# Side-chain requirements for an antibody Fv against a phage head morphogenesis protein

The target is a phage head morphogenesis domain-containing protein from Pseudomonas, possibly a single domain of it.

Target sequence: MRIRKLQNDIADSERLGMQVKFMHLSALTPTSREQHIERHGELFTGQQMLDWWAEGDNRVRCRCACTPVLLDRQGKPMTPDLIANAKQALKAFKLS

Starting Fv: VH: QVQLQESGGGLVQPRGSLKLSCAASGFKFNVSSMNWVRQAPGKGLEWVARIIIEEVEYATYYADSVRDRFTISRDDSQSMLYLQMNNLKTEDTGIYYCVRTQLNGSGDYWGQGTTLTVSS VL: DIQLTQSPSSLAVSAGEKVTMNCKSSQNLLLAAQGKNYLAWYRQKPGQSPKLLIYWASTRDSGVPDRFTGSGSGTDFTLTISSVQAEDLAVYYCKQYFNGYTFGGGTKLEIK

This is the structural model for those sequences.
């Protein structure tokens, strides 16, 4: 499911000529692994996301997802508030 | 009660410089995306610049019409927003509003504005 | 930049009548991953700062009367006032906040 959605989003961006990165989303729960939590709100290329899912046991029992973030012509995120919101959620989780 | 108070407007010659300030109170400034929006006399609204929060390294965004001439900045410890305007043009004349936007997309708030006139 | 075209540029109606105004975007404002259209509507009464009416194309901001309805998706959006009141005399702006912020040129509403 997540990998197929990611592959579809990569293909769509290539077909439409759009610049995109993918924001990692952790469930941010007490059972989440620390290295998965540290990725929350970070941006990766589609290939970086696929490679990470293939590494070790990263996909095993992971409730992580990713969402596409479109980039403008200067390579800056078009929806920076989406990223800021994720970073705020991570900060709140770490303080709990 | 959200309060945004702009200041620093005035009369400036073309190619001159001016710095606008906005004092904020009544909300958590450091979790708000902040903007400048302007309105020429008798015309519509034009977004000028936006600055995000510390968690995204205060990322800044500018309208093409002001890119490289204007600099938006903020001081979270004093709850202040700034707009440094350089190489001013007559088309920069208008009312400049300080605008708070929230990360969740709901309710923003606008100040009363400060007027900039770039002499012809 | 994303361009927003509002129509009509102005109109006059009698109190109690229904008003519809449009905003067309040069680019799709629907972020499919979130299911949200990054479009807002503002009202600016004479001599006042703009006030937010609608965000995410169709969600009324707190305190906005239910006679104001936002609709549409993607590139075509509509603001409807179901029964215009005298205090609705204003210029109405759409704004996109998908990439930077861009405002439409406005629709001036007059009450006969």
């Amino acid at each position: 499911m997540r990998i197929r959605k990611l592959q579809n989003d990569i293909a769509d961006s290539e077909r439409l000529g759009m610049q995109v990165k993918f924001m990692h989303l952790s469930a941010l729960t007490p059972t989440s692994r620390e290295q998965h939590i540290e990725r929350h709100g970070e941006l990766f290329t589609g290939q970086q996301m696929l490679d990470w899912w293939a590494e070790g046991d990263n996909r095993v029992r992971c409730r992580c997802a990713c969402t596409p973030v479109l980039l403008d012509r200067q390579g800056k995120p078009m929806t920076p508030d989406l990223i800021a919101n994720a970073k705020q959620a991570l900060k709140a989780f770490k303080l709990s | 009660q959200v309060q945004l108070q702009e200041s620093g407007g005035g009369l400036v010659q073309p190619r001159g410089s001016l710095k606008l300030s906005c004092a904020a109170s009544g909300f958590k400034f450091n979790v708000s995306s902040m903007n400048w929006v302007r309105q020429a006399p008798g015309k519509g609204l034009e977004w000028v610049a936006r600055i995000i929060i510390e968690e995204v390294e205060y990322a800044t965004y500018y309208a093409d019409s002001v890119r490289d001439r204007f600099t938006i900045s903020r001081d979270d410890s004093q709850s202040m927003l700034y707009l440094q305007m350089n190489n001013l043009k007559t088309e920069d004349t208008g009312i400049y509003y300080c605008v708070r936007t929230q990360l969740n997309g709901s309710g923003d708030y606008w100040g009363q504005g400060t007027t900039l006139t770039v002499s012809s | 930049d994303i361009q927003l075209t509002q129509s009509p540029s102005s109109l006059a109606v009698s109190a109690g009548e229904k008003v519809t105004m449009n905003c067309k975007s040069s680019q799709n404002l629907l972020l499919a991953a979130q299911g949200k259209n990054y479009l807002a509507w503002y009202r600016q009464k004479p001599g006042q700062s703009p006030k937010l009416l609608i965000y995410w194309a169709s969600t009324r901001d707190s305190g906005v009367p239910d006679r104001f309805t936002g609709s549409g998706s993607g590139t075509d959006f509509t603001l409807t006032i179901s029964s215009v009141q005298a205090e609705d005399l204003a210029v109405y702006y759409c704004k996109q906040y998908f990439n930077g912020y861009t405002f439409g040129g406005g629709t001036k509403l007059e009450i006969k």

The site comprises a strand (Thr67 to Leu70), a loop (Asp72 to Thr79) and a helix (Pro80 to Lys91). Initially, VH meets the helix with aliphatic side chains and two salt bridges, while its framework runs along the loop. VL covers Pro68, Leu70, Met78, Thr79 and Leu82.

All structures and binding outcomes here are computed, not measured. Binder residues are marked VH or VL and numbered sequentially along each chain; unmarked residues belong to the target. Each mutant is built from, and compared with, the best design so far, called the reference.

## The helix flank and the VL loops

The predicted interface after VH p.Val31Asp + VL p.Ala32Val is more stable. In CDR-H1, VH Val31 only grazes Gln88, whereas aspartate hydrogen-bonds to it. VL position 32 has no lasting contact in either form, so the new bond is the likelier cause, although the changes are not tested separately. Both enter the reference.

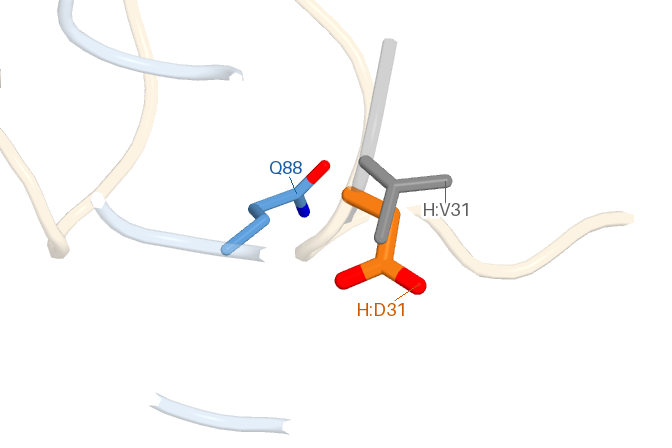
VH p.Val31Asp beside Gln88, with the old side chain gray, the new one orange and target residues blue. Here and below, any dashes link polar atoms that lie close in one sampled model; the description keeps to bonds found in a majority of the models.

With VH p.Ser33Glu + VL p.Asn99Tyr in place, predicted binding is weaker than for the reference. The small VH serine at the edge of Asp81 gives way to a carboxylate close to that acid. In CDR-L3, VL Tyr99 retains Met78 and adds packing and a hydrogen bond with Asp72, but charge repulsion may outweigh these gains.

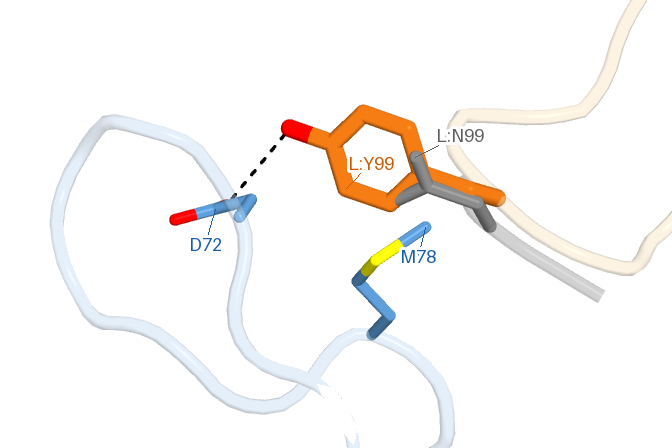
VL p.Asn99Tyr with Asp72 and Met78.

Introducing VL p.Gln34Leu + VL p.Gly100Ile lowers the predicted affinity. VL Leu34 rests against Leu82 as the glutamine does, and VL position 100 makes no steady contact either way. The contacts do not explain the loss.

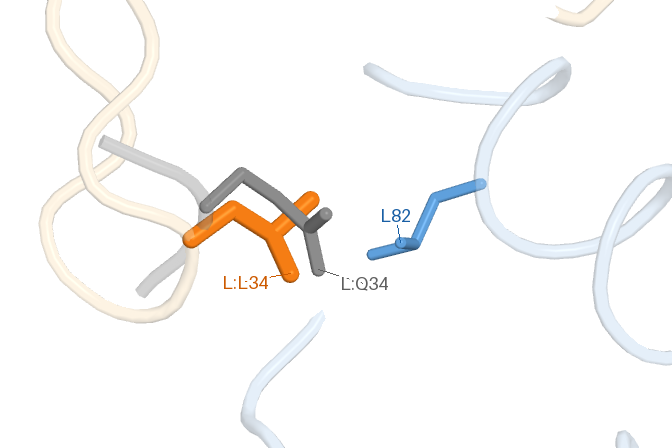
VL p.Gln34Leu beside Leu82.

## CDR-H2, CDR-H3 and the helix face

For VH p.Asp31Asn + VH p.Glu55Tyr, the prediction is a setback. VH Glu55 lies against Lys87 and pairs with Lys91, an attraction that neutral tyrosine cannot reproduce. The Fv adopts a different pose, with VH Tyr55 against Ile3, Trp53 and Arg59, and VH Asn31 brushing Arg59 instead of bonding to Gln88. One or both acids may help to position the binder.

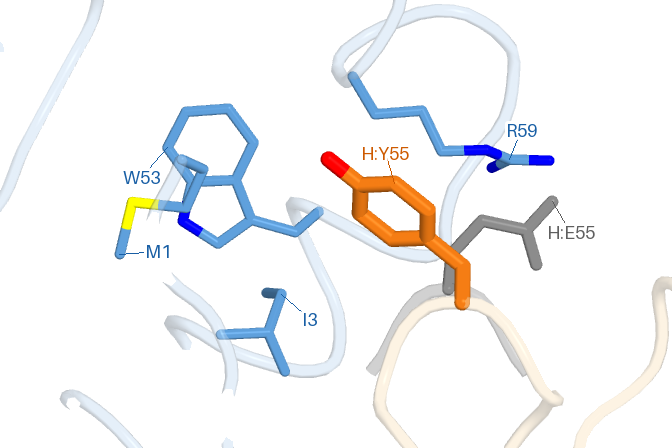
VH p.Glu55Tyr with Met1, Ile3, Trp53 and Arg59, the reference binder superposed on the mutant's pose.

The modelled interface after VH p.Val56Leu + VH p.Leu103Met is far less stable. In the reference, VH Val56 covers Ile83 and Ala84, and VH Leu103 of CDR-H3 covers Asp81, Ala84 and Gln88. The mutant cannot be placed reliably. Both replacements are hydrophobic but longer, suggesting that shape matters around Ala84.

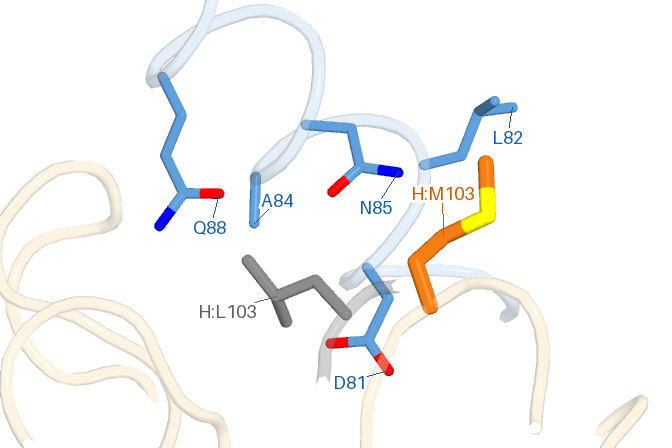
VH p.Leu103Met with Asp81, Leu82, Ala84, Asn85 and Gln88.

With VH p.Arg50His + VL p.Phe98Leu in place, binding is expected to be weaker. Histidine, shorter than arginine and mostly uncharged, scarcely reaches Asp81 and forfeits the salt bridge. VL Leu98 keeps the phenylalanine's contact with Met78 but loses Thr79. This mutant alone cannot apportion the cost.

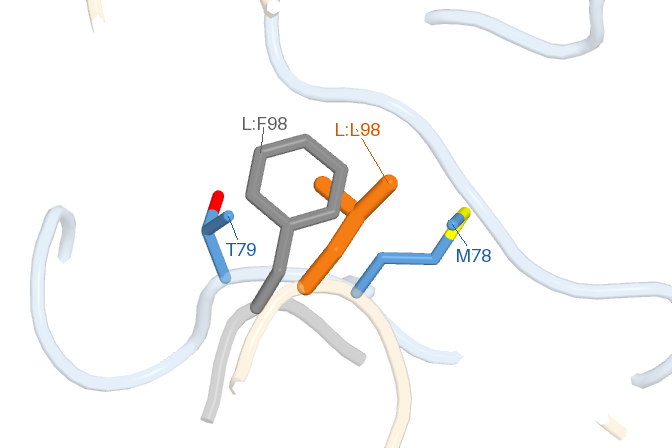
VL p.Phe98Leu with Met78 and Thr79.

Introducing VH p.Ile52Tyr + VL p.Gly100Phe sharply lowers the computed affinity. VH Ile52 sits on Pro80 at the start of the helix, while VL Gly100 has no regular target partner. No dependable pose emerges. Tyrosine may crowd Pro80, or CDR-L3 may need the small size and flexibility of glycine.

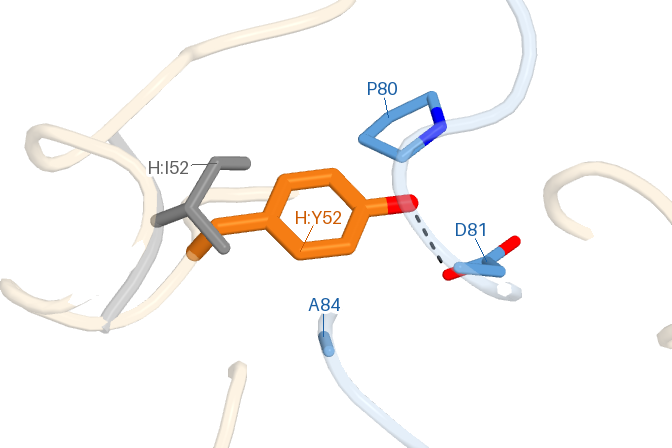
VH p.Ile52Tyr with Pro80, Asp81 and Ala84.

VH p.Leu103Gln + VL p.Asn99Phe amounts to a large predicted setback. VH Gln103 stays on Asp81 but exchanges Ala84 and Gln88 for Leu82, and the bond from VH Asp31 to Gln88 disappears. A polar amide probably suits the methyl group of Ala84 less well than leucine does. VL Phe99 keeps Met78 and adds Asp72, so an aromatic ring here again gains contact in a poorer design.

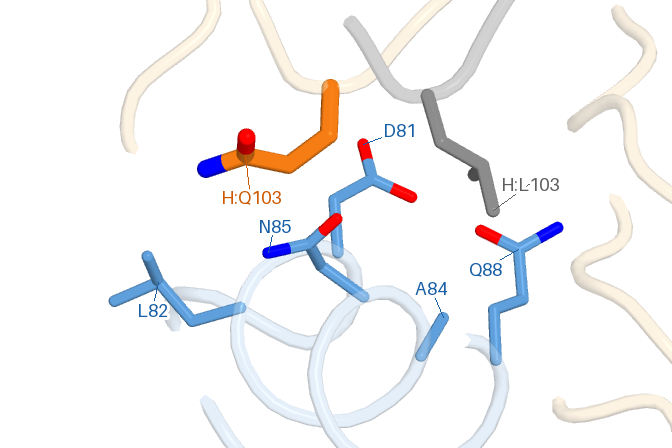
VH p.Leu103Gln with Asp81, Leu82, Ala84, Asn85 and Gln88.

## The surroundings of Asp81 and Gln88

The interface after VH p.Ser33Gln + VH p.Leu103Phe is predicted to be less stable. VH Phe103 meets the same three residues as leucine, while VH Gln33 loses the serine's slight contact with Asp81. Nearby, VH Arg50 loses its salt bridge, and the bond between VH Asp31 and Gln88 becomes a backbone one. The added bulk seems to disturb these neighbours.

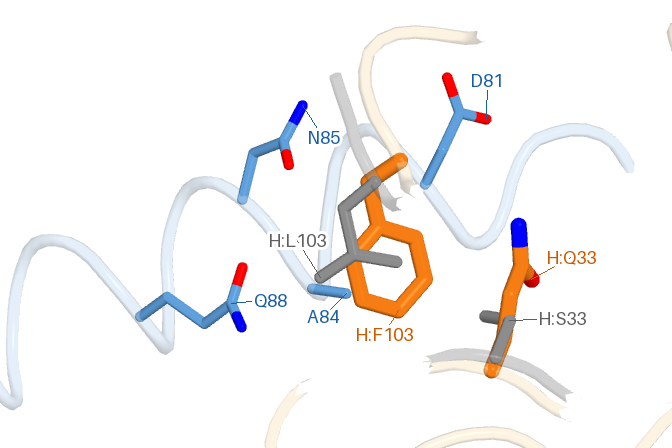
VH p.Ser33Gln + VH p.Leu103Phe with Asp81, Ala84, Asn85 and Gln88.

With VH p.Asp31Asn + VH p.Ser33Ala in place, modelled binding is much weaker. These modest changes remove a charge beside Gln88 and a hydroxyl beside Asp81, and the pose becomes uncertain. CDR-H1 may depend on one or both polar groups.

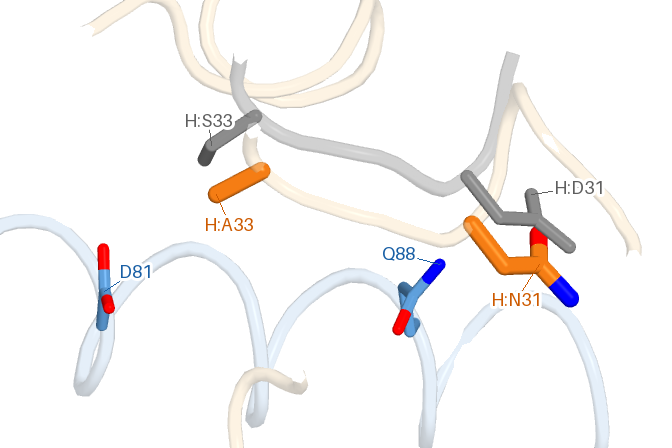
VH p.Asp31Asn + VH p.Ser33Ala with Asp81 and Gln88.

Introducing VH p.Arg50Glu + VH p.Ile53Val greatly reduces the expected affinity. The first change turns the positive partner of Asp81 into an acid; the second shortens a side chain lying against Ala84 and Gln88. Repulsion is a plausible cause, though there is no trustworthy pose to confirm it.

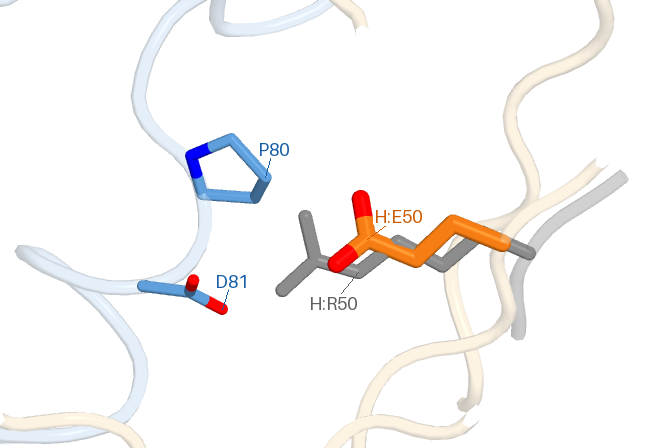
VH p.Arg50Glu with Pro80 and Asp81.

For VH p.Arg50Val + VH p.Leu103Tyr, the computed result is a major setback. Valine cannot form the salt bridge to Asp81, and tyrosine brings a large ring with a polar tip to where leucine meets the helix. The mutant's placement is unresolved, and either change could be responsible.

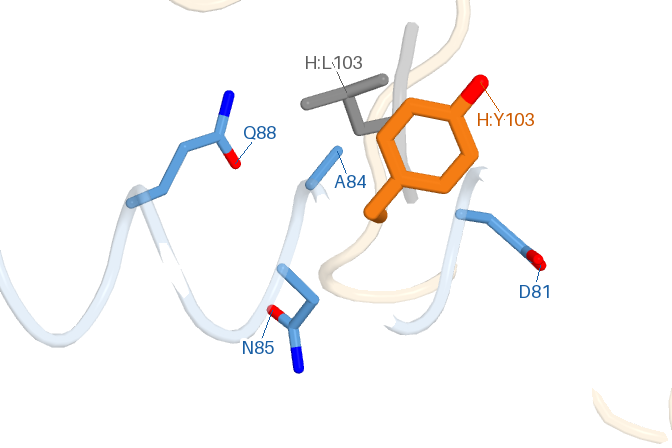
VH p.Leu103Tyr with Asp81, Ala84, Asn85 and Gln88.

The predicted interface after VH p.Asp31Leu + VH p.Arg50Tyr is about as stable as before. VH Leu31 holds Gln88 through a backbone hydrogen bond, and VH Tyr50 trades the salt bridge for packing against Pro80. VL Phe98 also gains a bond between its backbone and that of Thr79. Aromatic rings pair well with proline, which may help to offset the lost charge pair. The reference is retained.

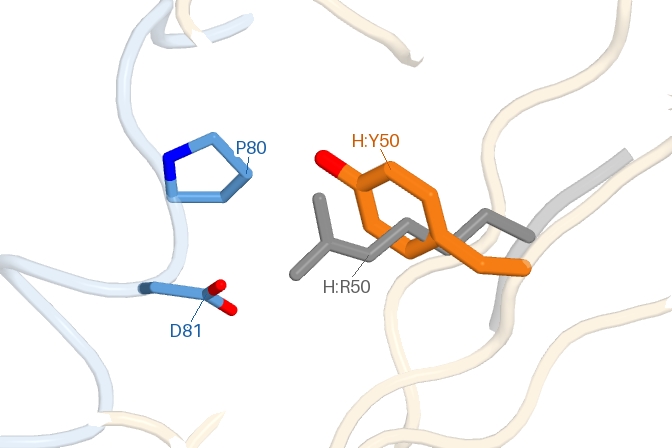
VH p.Arg50Tyr with Pro80 and Asp81.

With VH p.Ile52Trp + VL p.Phe98Tyr in place, predicted binding is far weaker. Both side chains grow, the first where isoleucine meets Pro80, the second where phenylalanine meets Met78 and Thr79. As with tyrosine at VH position 52, no reliable pose results, consistent with limited room there.

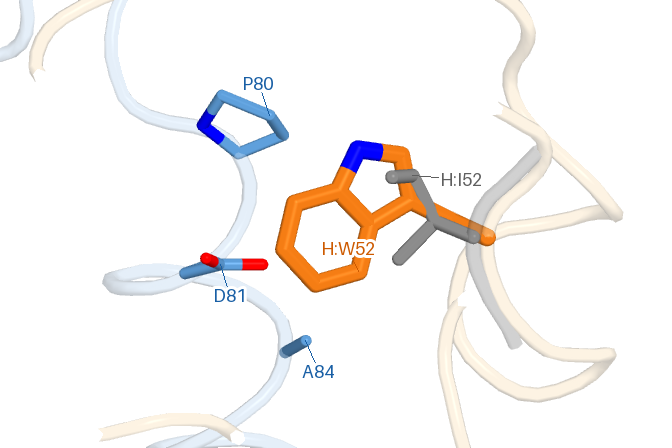
VH p.Ile52Trp with Pro80, Asp81 and Ala84, the mutant superposed on the reference pose.

VH p.Asp31Asn + VH p.Leu103Phe is predicted to be neutral and is not carried forward. VH Asn31 has a backbone hydrogen bond with Gln88, and VH Phe103 keeps the leucine's partners, although VH Ile52 loses Pro80 and VH Ile53 loses Ala84. Tolerated together, these changes each fare worse when paired with a replacement of VH Ser33, which implicates the loss of that serine.

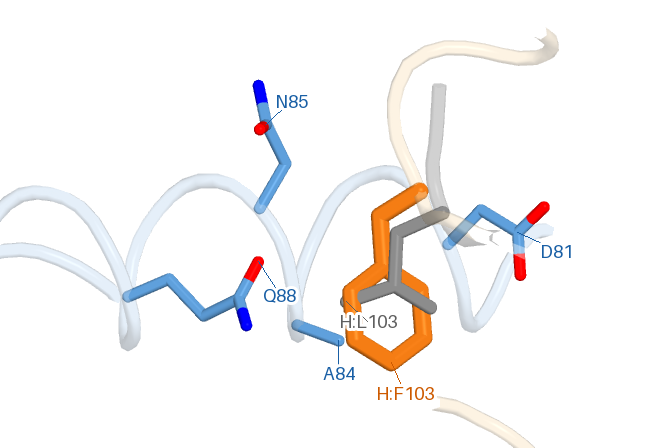
VH p.Leu103Phe with Asp81, Ala84, Asn85 and Gln88.

## CDR-L1, CDR-L3 and CDR-H1

Introducing VL p.Leu30Phe + VL p.Phe98Leu raises the predicted affinity, and both changes enter the reference. VL position 30 has no persistent target contact before or after, and VL Leu98 keeps Met78 while releasing Thr79, so the contacts leave the gain unexplained. The same leucine appears in the poorer mutant with VH p.Arg50His, suggesting that the histidine is costly there, that VL Phe30 helps indirectly here, or both.

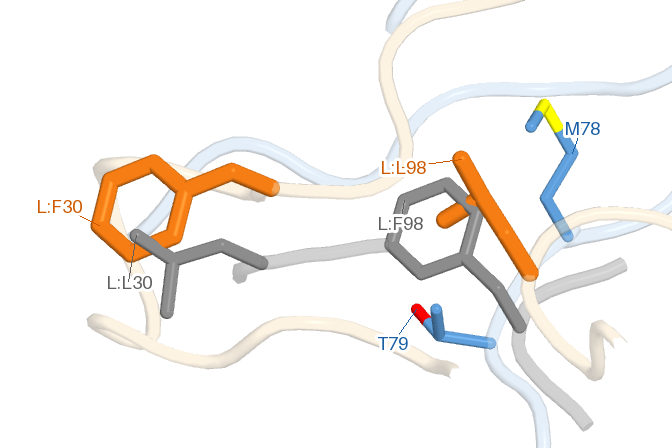
VL p.Leu30Phe + VL p.Phe98Leu with Met78 and Thr79.

For VH p.Ser33Pro + VL p.Leu31Ala, the prediction is a severe setback. In the new reference, VH Ser33 hydrogen-bonds to Asp81; proline has no donor and only skims it. VL Ala31 loses the leucine's light contact with Leu70 and Thr79. Either loss may contribute.

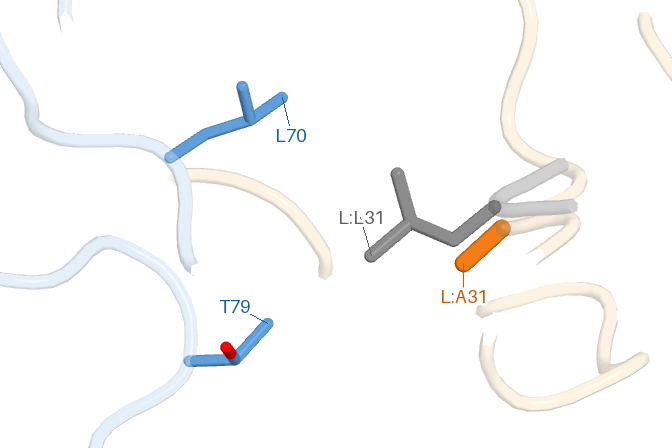
VL p.Leu31Ala with Leu70 and Thr79.

The modelled interface after VH p.Asp31Glu + VL p.Leu31Ser is much less stable. With the longer acid, the hydrogen bond to Gln88 becomes a backbone one. VL Ser31 no longer reaches Leu70 or Thr79, and VL Leu98 comes away from Met78. Since a backbone bond at VH position 31 also occurs in neutral mutants, the likelier problem is removal of VL Leu31, which may support neighbouring hydrophobic packing.

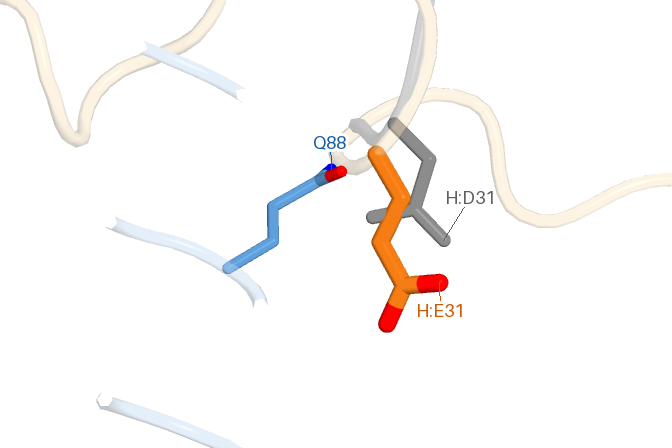
VH p.Asp31Glu beside Gln88.

## The interface as a whole

The best design carries VH p.Val31Asp + VL p.Leu30Phe + VL p.Ala32Val + VL p.Phe98Leu. It is predicted to bind far better than the starting Fv, and its interface is modelled with confidence.

Final Fv: VH: QVQLQESGGGLVQPRGSLKLSCAASGFKFNDSSMNWVRQAPGKGLEWVARIIIEEVEYATYYADSVRDRFTISRDDSQSMLYLQMNNLKTEDTGIYYCVRTQLNGSGDYWGQGTTLTVSS VL: DIQLTQSPSSLAVSAGEKVTMNCKSSQNLFLVAQGKNYLAWYRQKPGQSPKLLIYWASTRDSGVPDRFTGSGSGTDFTLTISSVQAEDLAVYYCKQYLNGYTFGGGTKLEIK

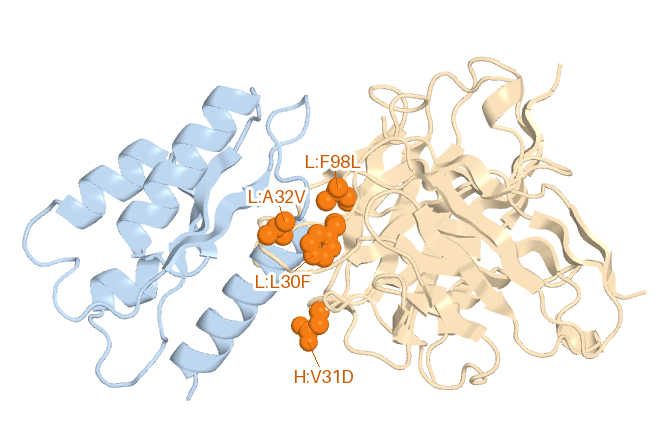
The final complex, with the target pale blue, the binder pale orange and side chains that differ from the start as orange spheres.

The predictions favor aliphatic packing on the helix: VH Ile52 on Pro80, with VH Ile53, VH Val56 and VH Leu103 around Ala84. Polar partners surround this patch, namely VH Ser33 and VH Arg50 for Asp81, VH Asp31 for Gln88, and VH Glu55 for Lys91. In particular pairings, VH also accepts leucine or asparagine at 31, tyrosine at 50 and phenylalanine at 103.

Along the loop and strand, the favored design keeps VH Thr60 and VH Tyr61 at Lys76, VL Leu98 and VL Asn99 on Met78, VL Tyr38 on Thr79, VL Ala33 on Pro68, and VL Gln34 bonded to Thr67.

Because every change is made in a pair, rules for single positions remain inferences. The predictions nonetheless disfavor acids facing Asp81, aromatic rings at VH 52 or VL 99, polar side chains at VH 103, bulk at VL 100, small residues at VL 31, and every tested replacement of VH Ser33.